Changing a minibinder against a Leucobacter putative translation initiation inhibitor

Target, a putative translation initiation inhibitor from Leucobacter (possibly one domain of it): MTASRIHRYPVDTGAALSAEFTVLDGTAYFTVIPSAPGGGLSDGGILAQSEAVFDNLERKLAKIGAELASIAQMTIYLVDIGETRAAFNEVYARRMPQGRMPIRCAVGVAALARPDMLVEVSAVAEVPDTEG

Starting design, a 77-residue minibinder: HVTKQDIDDTIFAHDLARKQIVRLQNRIKAARKDGSLGDGERAALIKKLEDMIAIAHEVVAETAATLERLLAEYAAQ

Co-folded model of the target and the binder:
Amino acid sequence: MTASRIHRYPVDTGAALSAEFTVLDGTAYFTVIPSAPGGGLSDGGILAQSEAVFDNLERKLAKIGAELASIAQMTIYLVDIGETRAAFNEVYARRMPQGRMPIRCAVGVAALARPDMLVEVSAVAEVPDTEG
Amino acid sequence: HVTKQDIDDTIFAHDLARKQIVRLQNRIKAARKDGSLGDGERAALIKKLEDMIAIAHEVVAETAATLERLLAEYAAQ
């Protein structure tokens, strides 16, 4: 009997507390943080972290057969939102496809999971070509 | 122990990445023919599509290796 319609990647998460992404009925769910390629967070405050978030969104979207235009919903968590929102929005406007913007919600939070993390994004995206 | 769900999830991700490679290859082909793109725009688009293909190939390789292991373990239990 099939236990779940949710597909997870990867199936072996080791000690990780989350999958990289899940897919349910052609819809993918995932988060990104502003991690740098060498580990740790991207240096250079909110502007650098916002660029890293979009790089990491694109990398994860490529794994699911999708692209930035495939994002249906984006929730943006910002530390010190009064100071960080403008810089994040500048990067967002440049990186996101004109005419294909998702619904979005930006909220200020007291802290994120890592001490210097200023932004985290939760995304819901359409997975193209998912008829199985 | 390995479940049928683990195997199904691995097959799902493998098939998704394989389909992505084909779709991206078709997009590169279309970009080469697209007269509305400037030379710089075309080169940048093709580079981005090639990078996405490389990522999809990583998923294909990872899931193929995982599937081989899962099938062997499933059969042994």
């Amino acid at each position: 009997m099939t236990a779940s319609r949710i597909h997870r990647y990867p199936v072996d998460t080791g000690a990780a507390l989350s999958a990289e992404f899940t897919v349910l009925d052609g819809t993918a769910y995932f988060t990104v943080i502003p991690s740098a390629p060498g580990g740790g967070l991207s240096d250079g405050g909110i502007l650098a972290q916002s660029e890293a978030v979009f790089d990491n969104l694109e990398r994860k979207l490529a794994k699911i057969g999708a692209e930035l235009a495939s994002i249906a919903q984006m929730t943006i968590y910002l530390v010190d939102i009064g100071e960080t929102r403008a810089a994040f929005n500048e990067v967002y406007a440049r990186r996101m496809p004109q005419g294909r913007m998702p619904i979005r919600c930006a909220v200020g939070v007291a802290a994120l999971a890592r001490p210097d993390m200023l932004v985290e994004v939760s995304a819901v995206a359409e997975v193209p070509d998912t008829e199985g | 122990h390995v479940t049928k769900q683990d195997i199904d999830d691995t097959i799902f991700a493998h098939d998704l990445a394989r389909k992505q490679i084909v779709r991206l290859q078709n997009r590169i082909k279309a970009a080469r023919k697209d007269g509305s793109l400037g030379d710089g725009e075309r080169a940048a688009l093709i580079k981005k599509l090639e990078d996405m293909i490389a990522i999809a190939h990583e998923v294909v390789a990872e899931t193929a290796a995982t599937l081989e292991r899962l099938l062997a373990e499933y059969a042994a239990q």

All structures and effects on binding described here were computed, and none was measured in an experiment.

Round 1. The Lys19Arg and Glu62Asp variant was compared with the starting design, and its predicted binding was judged better. In the binder's first helix, Lys19 had made no lasting contact with the target, whereas arginine lay against the target's Thr130 and hydrogen-bonded to its backbone. Arginine's long side chain ends in several hydrogen-bond donors, which suits an exposed loop backbone. In the second helix, the shorter Asp62 kept the hydrogen bond that glutamate had made to the target's Tyr9. The new contact was a plausible source of the gain, but neither change was tested alone. Both were kept, and this variant became the working design, the best so far and the basis for the next round.

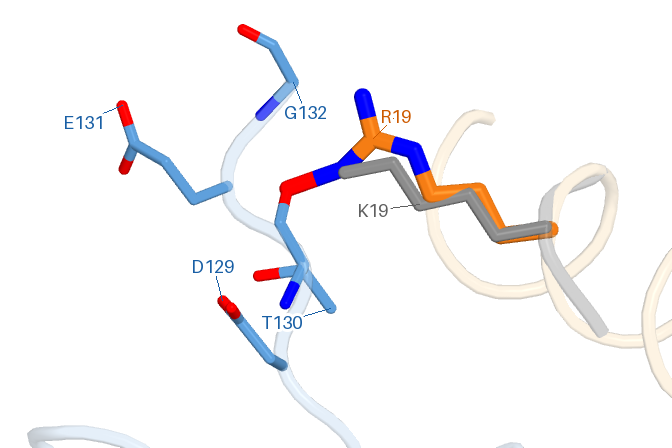
Lys19Arg beside target residues Asp129, Thr130, Glu131 and Gly132, with the old side chain in gray, the new one in orange and the target's residues in blue. Dashes in these pictures mark polar contacts in a single prediction; the description keeps to bonds found in a majority of the models.

Round 2. On this prediction, Asp6Met with Asp62Val would make binding weaker. Met6, early in the first helix, settled against the target's Val11, which aspartate had only grazed. Val62, however, could not hydrogen-bond to the target's Tyr9 and scarcely reached it. The binder also lost a salt bridge from Asp9 to the target's Arg8, and the hydrogen bond from Arg19 to the target's Thr130. One added hydrophobic contact apparently did not offset these losses, although the cost could not be assigned to either change. Both were dropped.

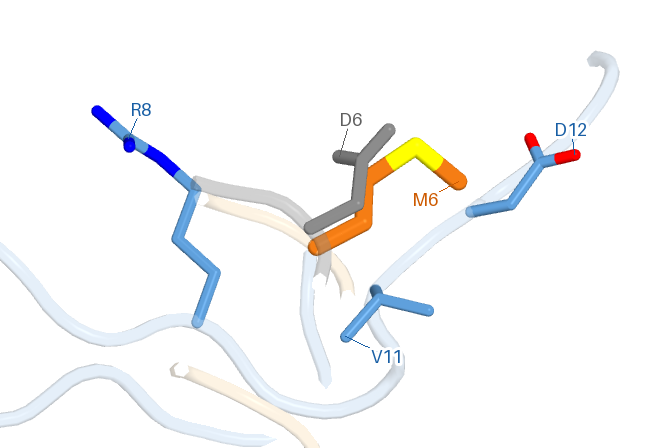
Asp6Met with target residues Arg8, Val11 and Asp12.

Round 3. The binder bearing Ile55Asp was expected to hold the target less well than the working design. Ile55, in the second helix, had rested across Arg59, Ala62 and Lys63 of a target helix, while aspartate reached only Ala62. An acid might seem a good partner for two basic residues, but no salt bridge formed. Arginine and lysine also have long hydrocarbon stems, and these were probably what isoleucine had been using. New contacts from the binder's Gln20 to the target's Ile64, and from Asp62 to the target's Tyr9, did not compensate. Ile55 stayed.

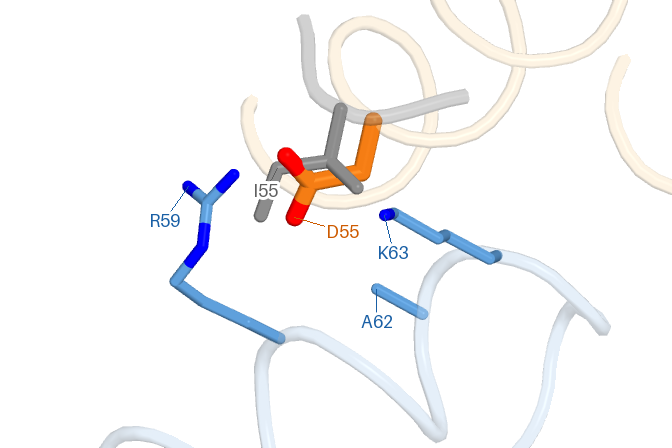
Ile55Asp with target residues Arg59, Ala62 and Lys63.

Round 4. Ile55Met was classed as strongly affinity-reducing in the prediction. Methionine kept the contacts with the target's Arg59 and Ala62 but missed Lys63, and the binder's Arg19 lost its hydrogen bond to the target's Thr130. Hydrophobicity alone was evidently not enough. Both replacements for Ile55 had given up Lys63, suggesting that isoleucine's compact, branched shape mattered, though the contacts did not explain why methionine fared so much worse. The change was discarded.

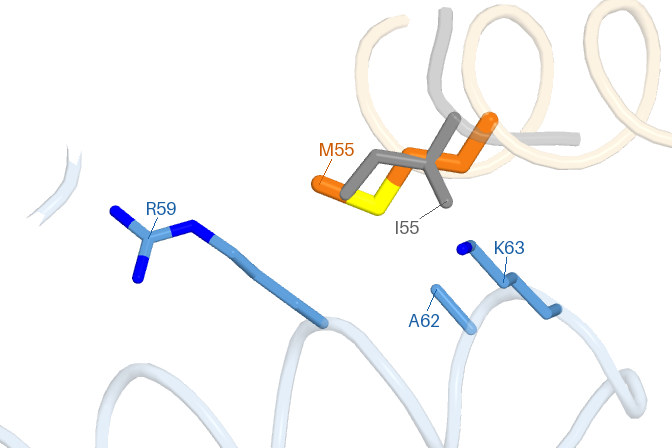
Ile55Met with target residues Arg59, Ala62 and Lys63.

Round 5. The Asp9Met variant was assessed against the working design, and its predicted binding was judged far worse. Asp9, in the binder's first helix, had hydrogen-bonded to the target's His7, formed a salt bridge with Arg8, and touched both His7 and Val11. With methionine, the complex could not be modelled reliably, so there were no new contacts to interpret. A reasonable inference was that the small carboxylate helped locate the helix on this polar target strand, a job an uncharged, greasy side chain could not do. Asp9 was retained.

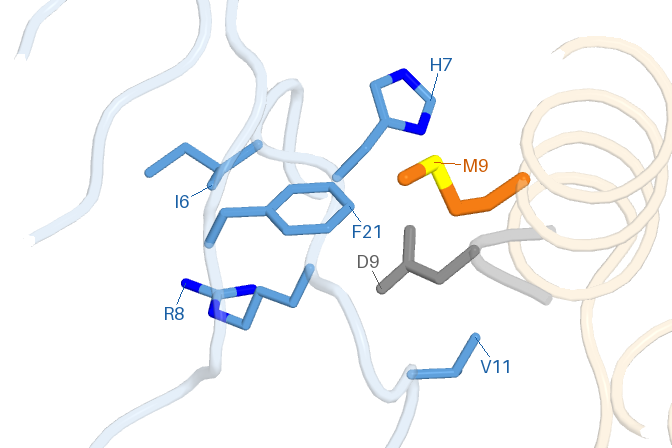
Asp9Met with target residues Ile6, His7, Arg8, Val11 and Phe21.

Round 6. According to the calculation, Phe12Tyr would weaken binding. Both rings, projecting from the binder's first helix, lay against the target's His7 and Val23, so the contacts did not account for the difference. Tyrosine adds a hydroxyl group, which can be costly to shield from water without a partner, and here it gained no hydrogen bond to the target. That explanation remained tentative, and Phe12 stayed.

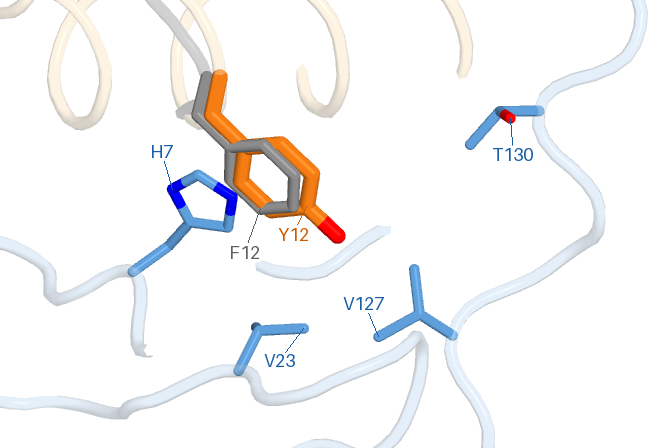
Phe12Tyr with target residues His7, Val23, Val127 and Thr130.

Round 7. The binder bearing Ala13Phe was predicted to grip the target far better than the working design. Alanine, in the first helix, had touched only the target's Tyr9. Phenylalanine spread across His7, Arg8, Tyr9, Phe21 and Val23, apparently filling a largely aromatic and hydrophobic patch of strands that a methyl group had left uncovered. Elsewhere, the binder's Gln20 gained contact with the target's Ile64 and a hydrogen bond to the backbone of Pro128, while the binder's Lys48 met the target's Glu67. The gain came despite losing the Asp9 salt bridge to the target's Arg8 and the Arg19 hydrogen bond to its Thr130. Phe13 joined the working design.

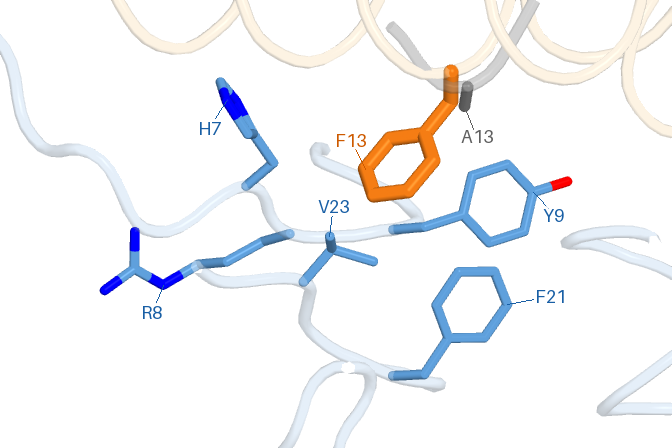
Ala13Phe with target residues His7, Arg8, Tyr9, Phe21 and Val23.

Round 8. The computed effect of Arg27Lys with Met52Leu was a large reduction in affinity. Lys27, in the first helix, preserved arginine's salt bridge with the target's Glu67. In the second helix, Met52 had stretched over the target's Ala62, Gly65 and Glu67, but the shorter, branched leucine reached only Ala62. The binder's Gln20 lost its contacts with the target's Ile64 and Pro128, and Asp9 lost the target's Val11, although Lys48 gained a salt bridge with the target's Glu58. Methionine's reach may have mattered where the target helix turned into a loop, but the paired changes left that unproven. Neither was kept.

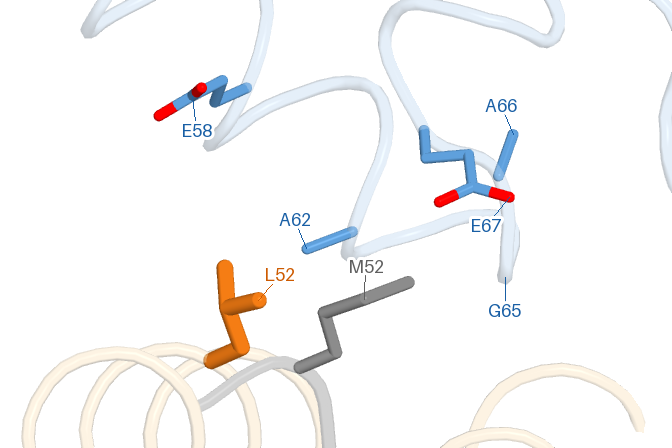
Met52Leu with target residues Glu58, Ala62, Gly65, Ala66 and Glu67.

Round 9. The Asp51Trp variant was weighed against the working design, and its modelled binding came out better. Asp51, in the second helix, had had no consistent target partner. Tryptophan lay along Glu58, Arg59 and Ala62 of the target helix, where its broad ring could cover the alanine and the stems of the charged residues. Removing a negative charge near Glu58 may also have helped. The binder's Gln5 gained contact with the target's Ser4, and the salt bridge from Asp9 to the target's Arg8 returned. Trp51 was carried forward.

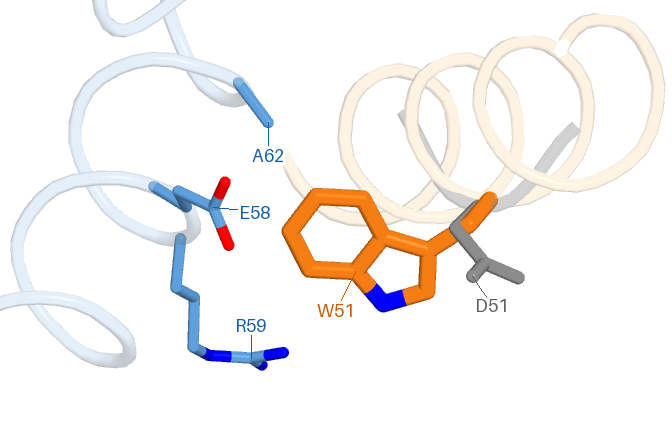
Asp51Trp with target residues Glu58, Arg59 and Ala62.

Round 10. On this prediction, Val59Trp would make binding much weaker. Val59, in the second helix, had sat against the target's Tyr9 and Lys63. Tryptophan kept both and added Phe21, yet the binder's Gln5 lost its close fit against the target's Ser4, and Asp9 lost its salt bridge with the target's Arg8. The large ring probably crowded an already occupied site and disturbed how the binder sat. Touching more target residues did not guarantee a better fit, and Val59 remained.

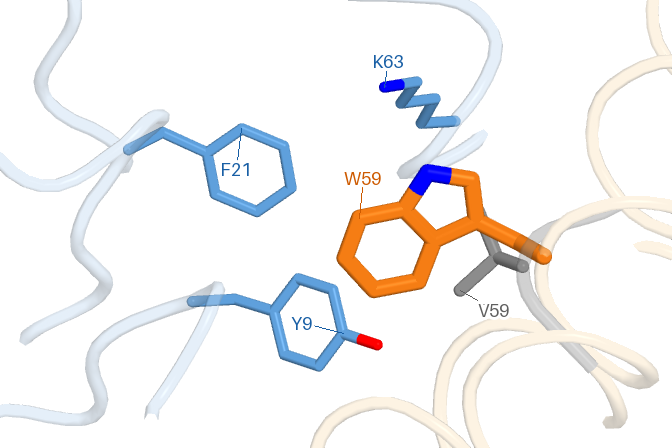
Val59Trp with target residues Tyr9, Phe21 and Lys63.

Round 11. The binder bearing Asp9Trp was expected to stick to the target far less well than the working design. Tryptophan covered the target's Ile6, His7, Arg8 and Val11, but gave up aspartate's hydrogen bonds to His7 and the Arg8 backbone, along with the Arg8 salt bridge. The binder's Gln5 and Thr63 also lost their snug contacts with the target's Ser4 and Tyr9, respectively. Together with Asp9Met, this suggested that hydrophobic surface could not replace a small polar anchor here. Asp9 was kept.

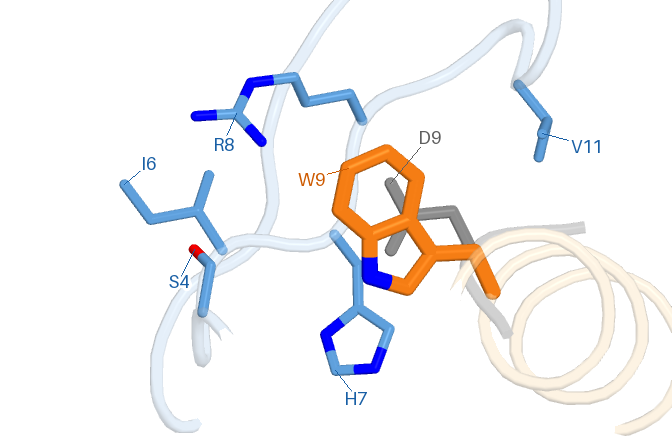
Asp9Trp with target residues Ser4, Ile6, His7, Arg8 and Val11.

Round 12. The prediction marked Leu16Phe as sharply affinity-reducing. Leu16, in the first helix, had nestled against the target's Ile64, Val127 and Thr130, and phenylalanine kept only the first two. The binder also lost the Gln5 packing against the target's Ser4, the Asp9 salt bridge to its Arg8, and the Gln20 contact with its Ile64. Losses spread along the helix suggested that the rigid ring fitted this aliphatic site poorly and shifted its neighbours. Leu16 stayed.

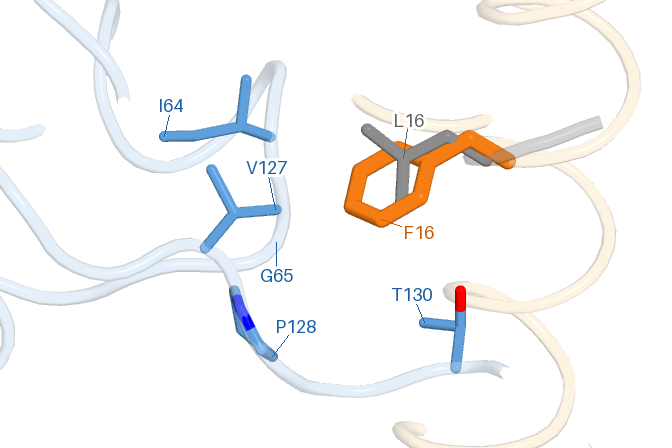
Leu16Phe with target residues Ile64, Gly65, Val127, Pro128 and Thr130.

Round 13. The Phe12Tyr and Arg27His variant was set against the working design, and its predicted binding was judged about equivalent. Tyr12 again matched phenylalanine's contacts with the target's His7 and Val23. Histidine, shorter than arginine and usually uncharged, gave up the salt bridge to the target's Glu67, and the binder's Asp9 lost its bridge to the target's Arg8. The contacts did not explain why these losses were tolerated. Phe12Tyr alone had been unfavorable in round 6, but both the surrounding design and the accompanying change now differed. Neither change was adopted.

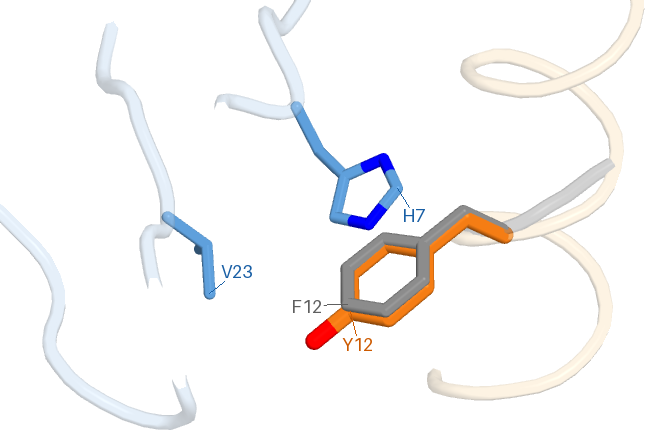
Phe12Tyr with target residues His7 and Val23.

Round 14. By this calculation, Phe13Tyr would leave binding essentially unchanged. Tyrosine occupied the same patch of target strands, touching His7, Arg8, Tyr9, Phe21 and Val23, and added hydrogen bonds to the backbone of His7 and Val23. These may only have repaid the cost of taking a hydroxyl out of water. The aromatic ring seemed to be what mattered, and the working design kept Phe13.

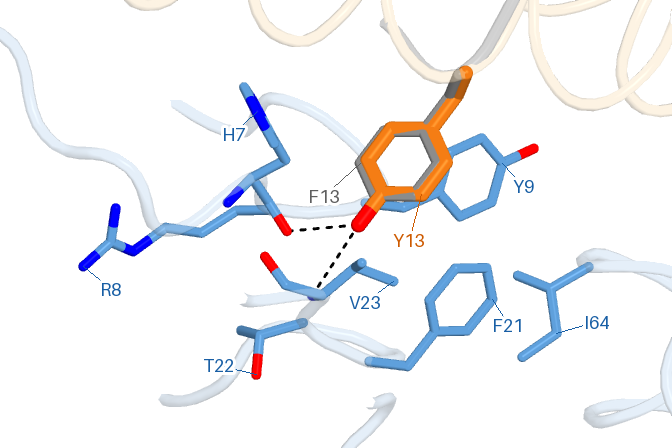
Phe13Tyr with target residues His7, Arg8, Tyr9, Phe21, Val23 and Ile64.

Round 15. The binder bearing Ala56Leu was predicted to hold the target better than the working design. Ala56, in the second helix, had just brushed the target's Ala62. Leucine extended to Ala62, Lys63 and Gly65 at the end of the target helix, probably filling spare room with nonpolar surface. The binder's Met52 also gained contact with the target's Ala62, and Arg23 with the target's Thr130. Leu56 entered the working design.

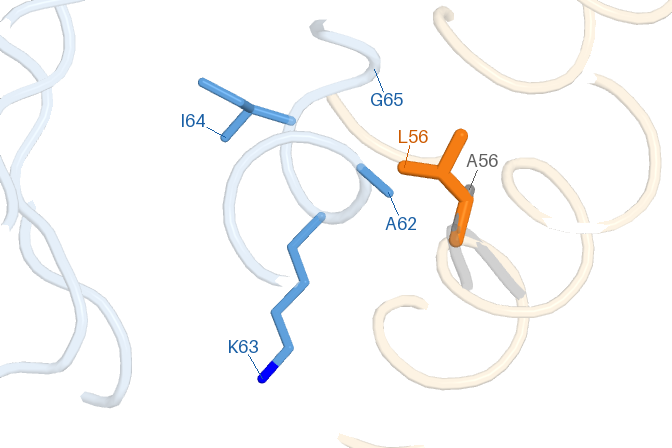
Ala56Leu with target residues Ala62, Lys63, Ile64 and Gly65.

Round 16. Asp62Leu was rated roughly affinity-neutral in the prediction. Leucine lost aspartate's hydrogen bond to the target's Tyr9 and made only glancing contact with it. The binder's Asp6 gained contact with the target's Val11, while Leu56 lost the target's Ala62 and Thr63 lost the target's Tyr9. The hydrogen bond therefore appeared dispensable in this design, a caution against blaming the result of round 2 on its loss alone. Asp62 was retained.

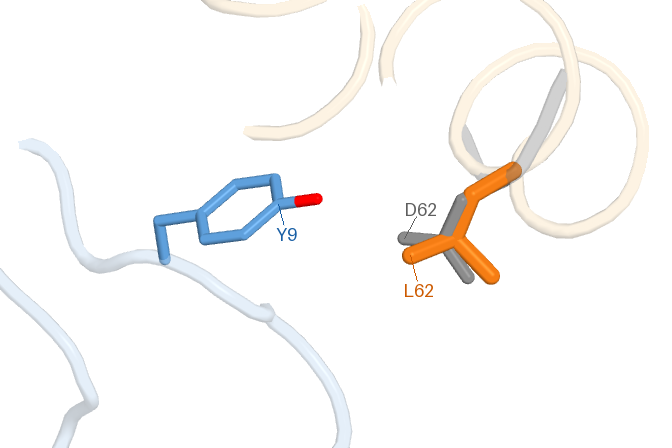
Asp62Leu with target residue Tyr9.

The best design overall was the one from round 15, carrying Ala13Phe, Lys19Arg, Asp51Trp, Ala56Leu and Glu62Asp. It was predicted to bind far better than the starting design, and its interface was modelled with confidence.

Final design: HVTKQDIDDTIFFHDLARRQIVRLQNRIKAARKDGSLGDGERAALIKKLEWMIAILHEVVADTAATLERLLAEYAAQ

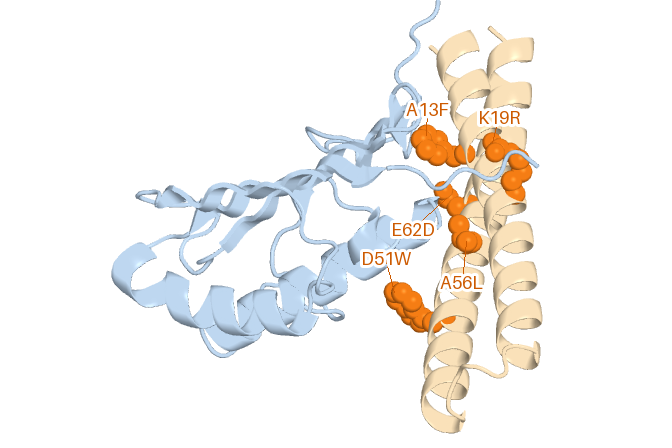
The whole final complex, with the target in pale blue, the binder in pale orange and the side chains that differ from the start as orange spheres.

Against this target, the predictions favored covering two surfaces with well-fitted side chains. On the target strands around His7, Tyr9, Phe21 and Val23, they favored an aromatic ring at binder position 13, either phenylalanine or tyrosine, with phenylalanine the safer choice at 12. Beside these, the binder's Asp9 supplied a small, acidic partner for the target's His7 and Arg8. Along the target helix from Glu58 to Lys63 and the loop beyond, they favored tryptophan at binder position 51, isoleucine at 55, leucine at 56 and, less certainly, methionine at 52. Between the two surfaces, the binder's Leu16 and Val59 were best left as modest aliphatic residues.

In the final model, the binder's Arg19, Gln20 and Arg23 hydrogen-bonded to the target loops around Gly65, Pro128 and Thr130, although their individual contributions were not isolated. Binder positions 27 and 62 appeared more forgiving. The predictions argued against hydrophobic replacements for Asp9, aspartate or methionine at 55, and bulky rings at 16 or 59. They favored added bulk where the binder had made little or no contact, at positions 13, 51 and 56, while the side chains that already fitted closely were best preserved.